An arginine sits on an exposed strand of the target, the prohead serine protease domain-containing protein from Gemmata. A 73-residue minibinder lays its fourth strand alongside, and both that strand and the following loop form hydrogen bonds with the arginine.

Target sequence: MGELFGLVCPFYRAGDAGTEYELADGRFERFAPSAFERTLSRRRDVRCDLLHNGEIRLGYTSDGTVRLWTDAAGLWCSVRLTGAGGAYVRELVAGRTLRGASVSFYPRASRSFTVGGKRVLEHLDVDLVAFSPVASPAYLATTVTVRGAPLEVLEGEML

Starting binder: LKIKILDKITKEEYEKSLELLLKFAGLSLDDDDIDALIFKEVVNGVTFIVAAYIDKDGIEQEFSFNLKEEYPN

The predicted pose of the binder on its target:
């Protein structure tokens, strides 16, 4: 089976513009290393879907199709891709149509401050709801790749 | 740490928000030179408890906490 793998939300790193995003109000949004600790420790059910509209559900942490973890770079995922929707997403990621990722969340704790004239909004804790591979990620440091053979390829390549 | 409350905040809201402020800001109750304001702010129908102060480097800090139970998926 194919696997979707990647960095779906980076933690802020000074000097890396791909780890922050300018909001419409001019604040630079970013994520602290603490941002997903509560989601992961409380085992909140998180889904992977396509295009954030929920039309293609790729999996959930509750059923083991999605795994999430953090390291110094940020929040990583592994998604077991199955069925027609999984094959579709695999093709789009392999073809680089989907190049990064985006997260959907509810803020729980954040801080706002200004340093050097730059307004910052930093998320310290969020309720993570979902993530998606996307074509135009807000956080340029996100990455997605696919691993393993697709179901169709395994059937067609038996010989 | 000196706290002035500008809105009606329950004891539970105060205690939870203070806990989160100390955790995330790295403040101590012993920080004699920090004066914090605590108030409420509503954003898109969600009420946040906000703690604002000027830190030791002179930077205005504003922490926002949502104390509601976990949002649904």
């Amino acid at each position: 089976m194919g696997e979707l793998f990647g960095l779906v939300c980076p933690f802020y790193r000074a000097g890396d513009a791909g780890t922050e995003y300018e909001l419409a109000d001019g604040r630079f949004e970013r994520f602290a290393p603490s941002a997903f600790e509560r989601t992961l420790s409380r085992r909140r059910d998180v889904r992977c879907d396509l295009l954030h509209n929920g039309e293609i559900r790729l999996g959930y942490t509750s059923d083991g199709t999605v795994r999430l973890w953090t390291d110094a770079a940020g929040l990583w995922c592994s998604v077991r891709l199955t069925g027609a929707g999984g094959a579709y997403v695999r093709e789009l990621v392999a073809g680089r149509t989907l190049r990064g990722a985006s997260v959907s969340f509810y803020p729980r704790a954040s801080r706002s401050f200004t340093v050097g004239g730059k307004r910052v909004l930093e998320h310290l804790d969020v309720d993570l709801v979902a993530f998606s591979p996307v074509a135009s990620p807000a956080y340029l440091a996100t990455t997605v790749t696919v691993r393993g053979a697709p179901l169709e390829v395994l059937e067609g390549e038996m010989l | 740490l000196k706290i002035k409350i500008l809105d009606k905040i329950t004891k539970e809201e105060y205690e939870k928000s203070l806990e989160l402020l100390l955790k995330f800001a790295g403040l101590s109750l012993d920080d004699d030179d920090i004066d914090a304001l605590i108030f409420k702010e509503v954003v898109n129908g969600v009420t946040f408890i906000v703690a604002a102060y000027i830190d030791k480097d002179g930077i205005e800090q504003e922490f926002s906490f949502n104390l509601k139970e976990e949002y649904p998926n």

That arginine is target R108. Binder E62, S64 and N66 pair backbone to backbone with target S112, S110 and R108, respectively. All structures and binding outcomes here are computed, not measured. Each candidate makes swaps in the current lead, the best binder so far.

## Candidate 1

Problem: On the pairing strand, binder F63 rests against target R111 and L124. What does F to Y at position 63 do?

Solution: Predicted affinity is about the same, and the swap is not kept. Tyrosine touches the same two residues, suggesting that the shared ring does the work in this setting.

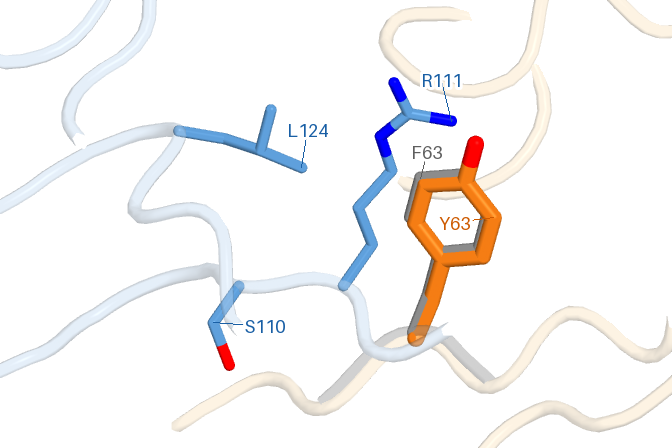
F to Y at position 63, with the old side chain gray, the new one orange, and target S110, R111 and L124 blue. Each close-up shows one of several predicted models, with close polar atoms joined by dashes; some don't hold up in repeat predictions, and the text doesn't count them.

## Candidate 2

Problem: The swaps are F to Y at position 48, E to D at 62, S to D at 64 and F to L at 65. Binder F48, on the third strand, grazes target P107; binder E62 and S64 make backbone pairs, and F65 lies against target A109. How does the candidate fare?

Solution: It is predicted to bind more weakly and is dropped. The backbone pairs and A109 contact survive, but binder Q61 loses its hydrogen bond to target R111. Aspartate's poor fit to strands may contribute, though no swap is isolated.

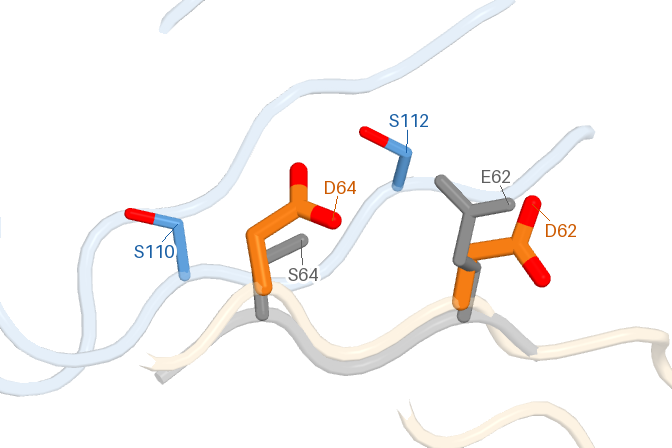
S to D at position 64 and E to D at 62, beside target S110 and S112.

## Candidate 3

Problem: Binder E60 skims target S112 to T114, E62 pairs with target S112, F65 meets target A109, and loop residue L67 brushes target R108. What follows from E to R at position 60, E to F at 62, F to N at 65 and L to H at 67?

Solution: The candidate is far inferior by the score, so the current lead stands. No reliable bound arrangement emerges. Making position 65 polar and adding positive charge near an arginine-rich site are both plausible causes.

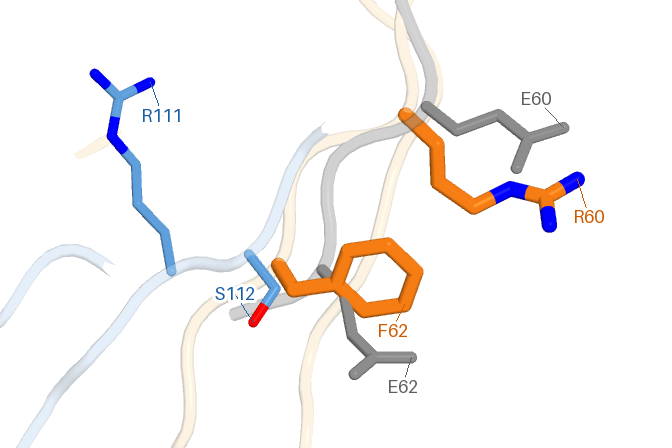
E to R at position 60 and E to F at 62, overlaid on the earlier pose near target R111 and S112.

## Candidate 4

Problem: Binder Q61, on the pairing strand, hydrogen bonds to target R111 and leans on target F113. What happens with Q to G at position 61?

Solution: Predicted affinity is lower, and glutamine stays. Glycine only grazes target S112 and F113, although binder F24 and Y53 pick up hydrogen bonds to R111. Lost packing and a more flexible strand probably outweigh those gains.

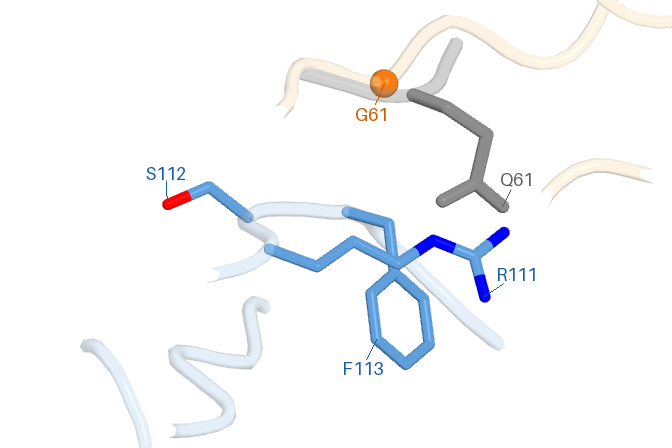
Q to G at position 61, with target R111, S112 and F113.

## Candidate 5

Problem: Binder K11, in the first helix, and A51, in the third strand, have no lasting target contact. Binder Q61 engages target R111 and F113, while F63 lies on target R111 and L124. What comes of K to D at position 11, A to F at 51, Q to I at 61 and F to Y at 63?

Solution: The candidate is predicted to bind more tightly and becomes the current lead. Binder Y63 keeps the ring packing and now hydrogen bonds to target R111, while I61 touches the target lightly. Tyrosine alone made no clear difference, so the gain likely depends on its companions, perhaps including isoleucine's preference for strands.

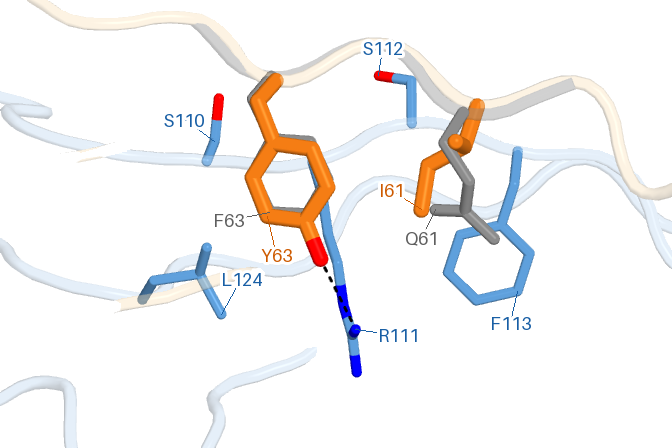
F to Y at position 63 and Q to I at 61, with target S110 to F113 and L124.

## Candidate 6

Problem: On the strand, binder I59 contacts target V115 and I61 skims target R111 to F113. In the loop, binder E70 has no stable partner and Y71 rests on target Y106. What is the effect of I to T at position 59, I to G at 61, E to I at 70 and Y to F at 71?

Solution: This is expected to be a far weaker binder and is discarded. Packing against V115 and Y106 disappears, as does the hydrogen bond from binder Y63 to target R111. Loosening both ends of the interface is a likely explanation.

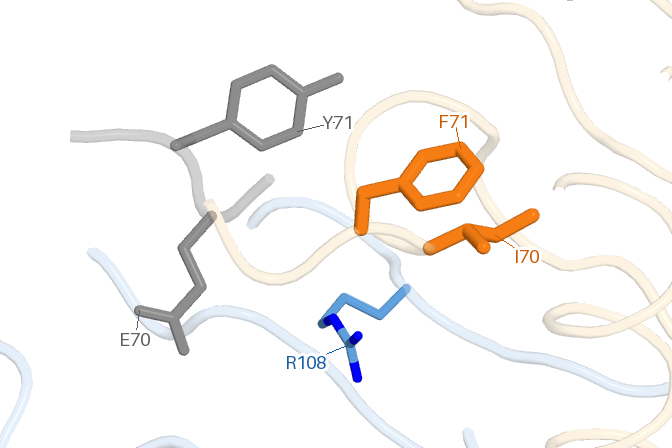
Y to F at position 71 and E to I at 70 near target R108, with the old binder overlaid on the new pose.

## Candidate 7

Problem: The ring of binder F65 covers the small target residue A109. How does F to M at position 65 compare?

Solution: It is inferior by the score, so phenylalanine remains. Methionine still reaches A109, and binder E69 even gains salt bridges to target R38 and R42. The contacts do not explain the loss; a broad, rigid ring may fit better than a flexible chain.

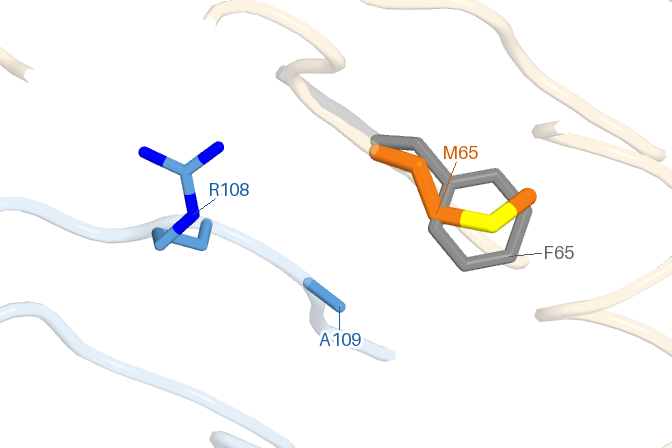
F to M at position 65, beside target R108 and A109.

## Candidate 8

Problem: Consider F to M at position 24, I to H at 61, N to W at 66 and N to R at 73. Binder F24 reaches from the first helix to target A109 and L124, I61 touches lightly, N66 pairs with and lies against target R108, and terminal N73 hydrogen bonds to target R44 and D45. What results?

Solution: Predicted affinity is far lower, and none of the swaps is kept. The binder cannot be placed with confidence, so contacts offer no explanation. Removing the ring at position 24 is one possible cause.

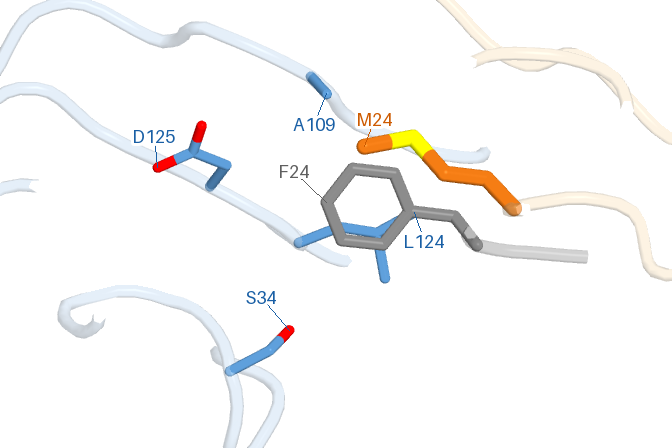
F to M at position 24, with target S34, A109, L124 and D125.

## Candidate 9

Problem: Binder N66 meets target R108 through both backbone pairing and packing. What does N to F at position 66 bring?

Solution: Predicted affinity is higher, and F66 enters the current lead. Both R108 contacts persist, while binder Y71 gains packing against target P107 and a hydrogen bond to its backbone. An aromatic face suits arginine's flat, charged tip and long stem, which may explain this single swap's benefit.

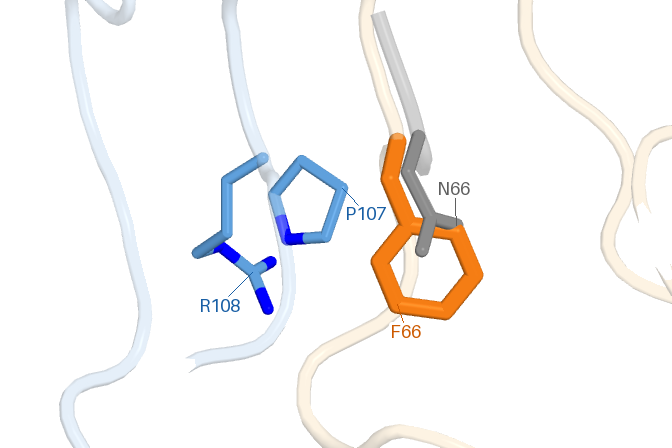
N to F at position 66, next to target P107 and R108.

## Candidate 10

Problem: Binder Y63 engages target R111 and L124, S64 pairs with target S110, F65 covers target A109, and E69 now forms salt bridges with target R38 and R42. How do Y to E at position 63, S to N at 64, F to D at 65 and E to M at 69 perform?

Solution: The candidate is predicted to bind far more weakly and is set aside. It has no dependable modelled pose. Despite the nearby arginines, acids probably cannot replace rings that cover nonpolar surface, and methionine cannot form salt bridges.

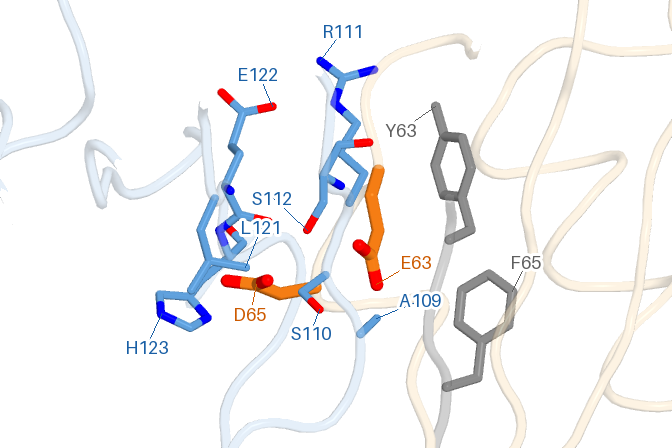
Y to E at position 63 and F to D at 65, overlaid on the earlier pose near target A109 to S112 and L121 to H123.

## Candidate 11

Problem: Binder F24 spans target A109 and L124, S64 pairs with target S110, and F66 holds target R108, which binder L67 merely brushes. What about F to L at position 24, S to T at 64, F to V at 66 and L to F at 67?

Solution: The result is far inferior by the score, leaving the current lead in place. Backbone pairing holds, but binder L24 misses A109 and binder Y71 no longer packs against target P107. Shrinking two interface rings may be responsible.

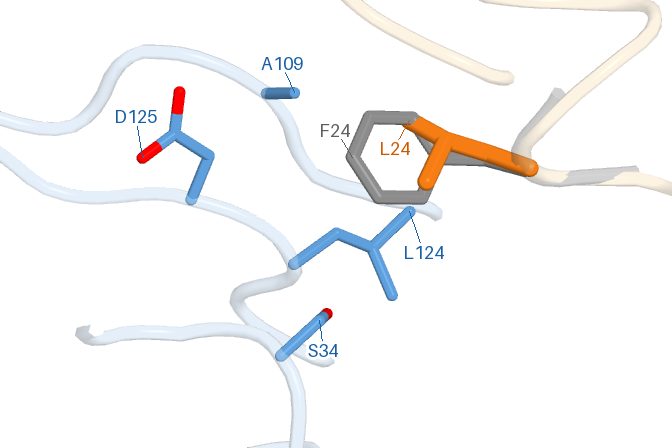
F to L at position 24, among target S34, A109, L124 and D125.

## Candidate 12

Problem: With binder F24 seated on target A109 and L124, what does F to Y at position 24 change?

Solution: The two are about level by the score, and F24 stays. Tyrosine keeps both contacts, so the patch appears to accept a hydroxyl without rewarding it.

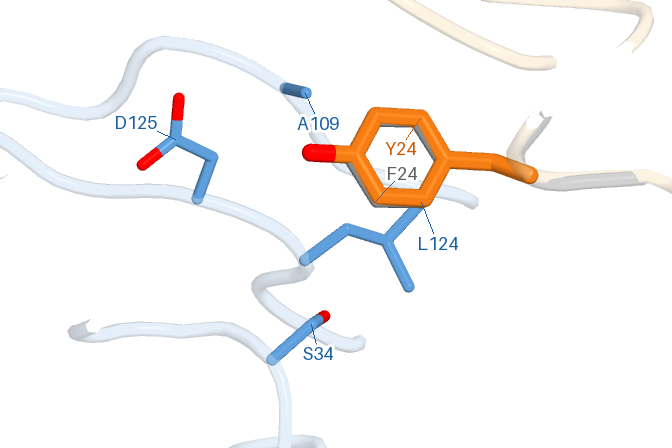
F to Y at position 24, with target S34, A109, L124 and D125.

## Candidate 13

Problem: Binder E60 skims the target strand, F65 and F66 lie on target A109 and R108, respectively, and E69 pairs with the charges of target R38 and R42. What follows from E to D at position 60, F to M at 65, F to I at 66 and E to Q at 69?

Solution: A far weaker binder is expected, and the candidate is dropped. Its placement is too uncertain to read contacts. Methionine at 65 was already unfavorable alone; losing the neighboring ring and a negative charge may compound that.

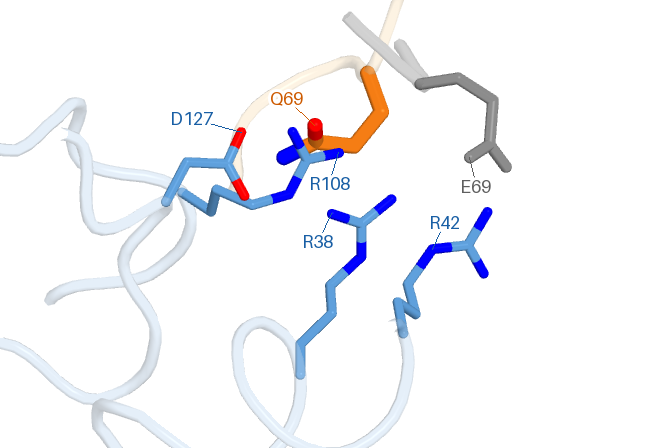
E to Q at position 69, overlaid on the earlier pose with target R38, R42, R108 and D127.

## Candidate 14

Problem: Binder E69 reaches from the loop to form salt bridges with target R38 and R42. What does E to D at position 69 do?

Solution: Predicted affinity is essentially unchanged, so the current lead keeps glutamate. The shorter aspartate only grazes target R38, R108 and D127, while binder F66 gains a backbone hydrogen bond to R108. Either that compensates or the salt bridges were worth little.

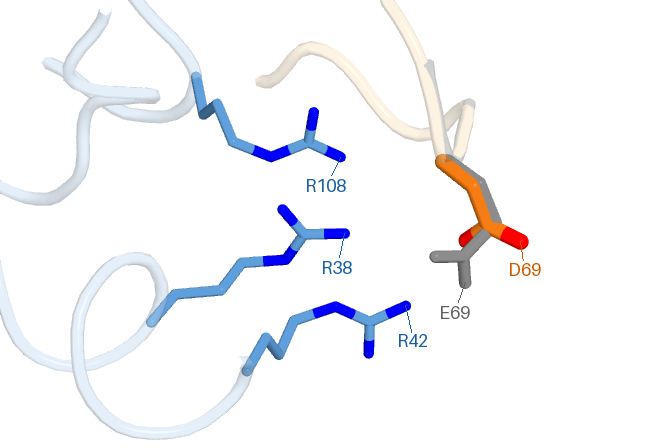
E to D at position 69, near target R38, R42 and R108.

## Candidate 15

Problem: Binder L29, in a loop, and I38, in the second strand, lack persistent target contacts. The backbone of binder K68 hydrogen bonds to target R108, and E69 bridges to target R38 and R42. How do L to E at position 29, I to L at 38, K to P at 68 and E to D at 69 fare?

Solution: The candidate is superior by the score and becomes the current lead. The backbones of binder F66, P68 and D69 all hydrogen bond to R108, and that of D69 also to R38. Proline may stiffen the loop while removing a positive charge near arginines, but its share is not isolated.

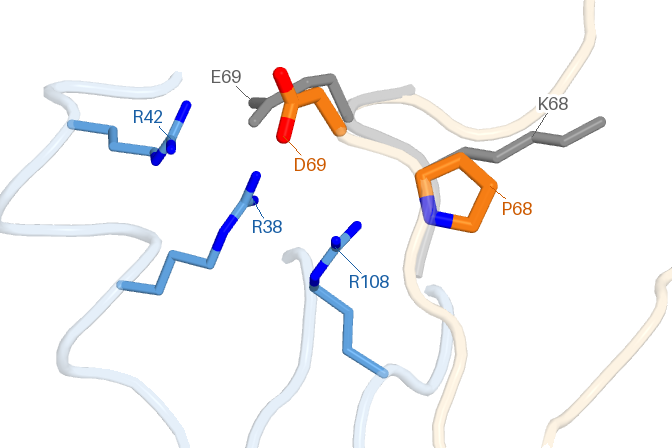
E to D at position 69 and K to P at 68, with target R38, R42 and R108.

## Candidate 16

Problem: Binder F48, E60 and L67 lightly touch target P107, S112 to T114, and R108, respectively, while binder E62 pairs with target S112. What comes of F to S at position 48, E to D at 60, E to H at 62 and L to N at 67?

Solution: Predicted affinity is lower, and the swaps are discarded. Binder H62 keeps the pairing, but F66 and P68 each lose a hydrogen bond to target R108, and D69 loses its bond to target R38. The replaced hydrophobic residues may have supported the loop's shape.

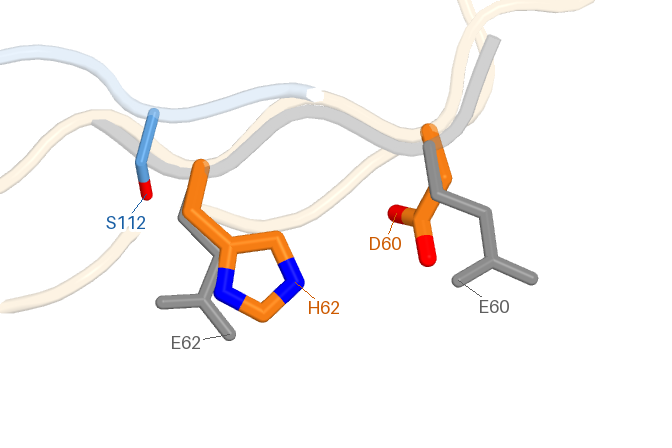
E to H at position 62 and E to D at 60, beside target S112.

## Candidate 17

Problem: Binder I59 and I61 rest on target V115 and F113, Y63 engages target R111 and L124, and S64 pairs with target S110. What is the effect of I to L at position 59, I to Q at 61, Y to V at 63 and S to K at 64?

Solution: The candidate is predicted to bind more weakly and is not adopted. Positions 59, 61 and 64 keep their contacts, but binder V63 loses the R111 hydrogen bond and most of the packing. The missing ring is a likely cause, and lysine's positive charge may add to it.

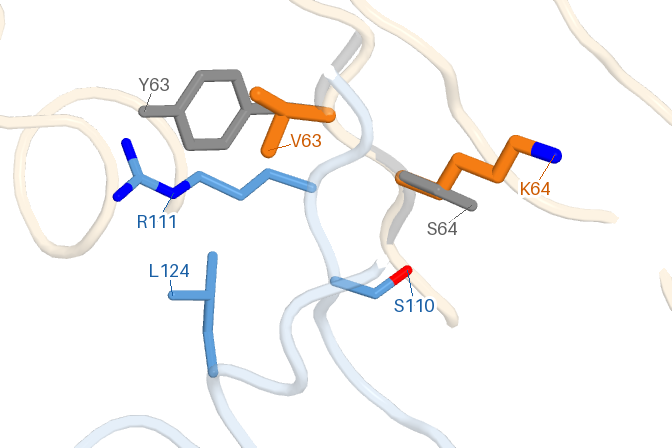
Y to V at position 63 and S to K at 64, with target S110, R111 and L124.

## What the predictions favor

Candidate 15 is the best overall, with a confidently modelled interface and far higher predicted affinity than the start. It carries its own swaps and those of candidates 5 and 9.

Final binder: LKIKILDKITDEEYEKSLELLLKFAGLSEDDDDIDALLFKEVVNGVTFIVFAYIDKDGIEIEYSFFLPDEYPN

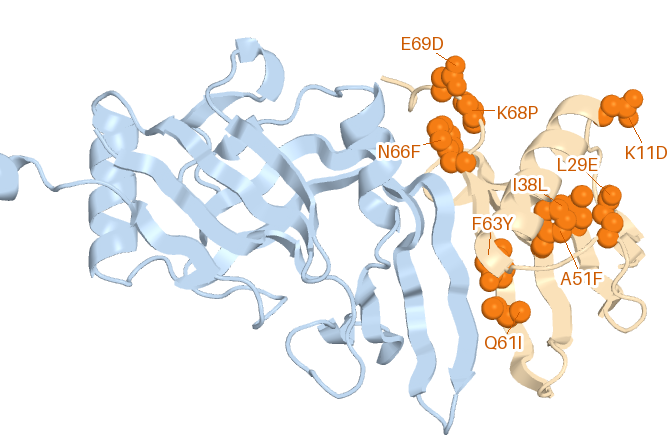
The final complex, with the target pale blue, the binder pale orange, and side chains that differ from the start as orange spheres.

The predictions favor a binder strand whose positions 62, 64 and 66 pair with the backbone of target S112, S110 and R108. Several inferior candidates keep that pairing, so side chains matter too. Aromatic rings are favored at binder positions 24, 63 and 65, over target A109, R111 and L124, and at 66, against target R108. Single swaps support phenylalanine at 65 and 66 most directly, while either phenylalanine or tyrosine serves at 24 and 63.

With less certainty, they favor hydrophobic side chains at binder positions 59 and 61 for target V115 and F113, tyrosine at 71 for target Y106 and P107, and a loop such as P68 and D69 that offers its backbone to target R108. Salt bridges from position 69 appear dispensable. The predictions argue against glycine in the pairing strand and, mostly from combined swaps, against adding aspartates to that strand or trading the interface rings for smaller, flexible or charged side chains.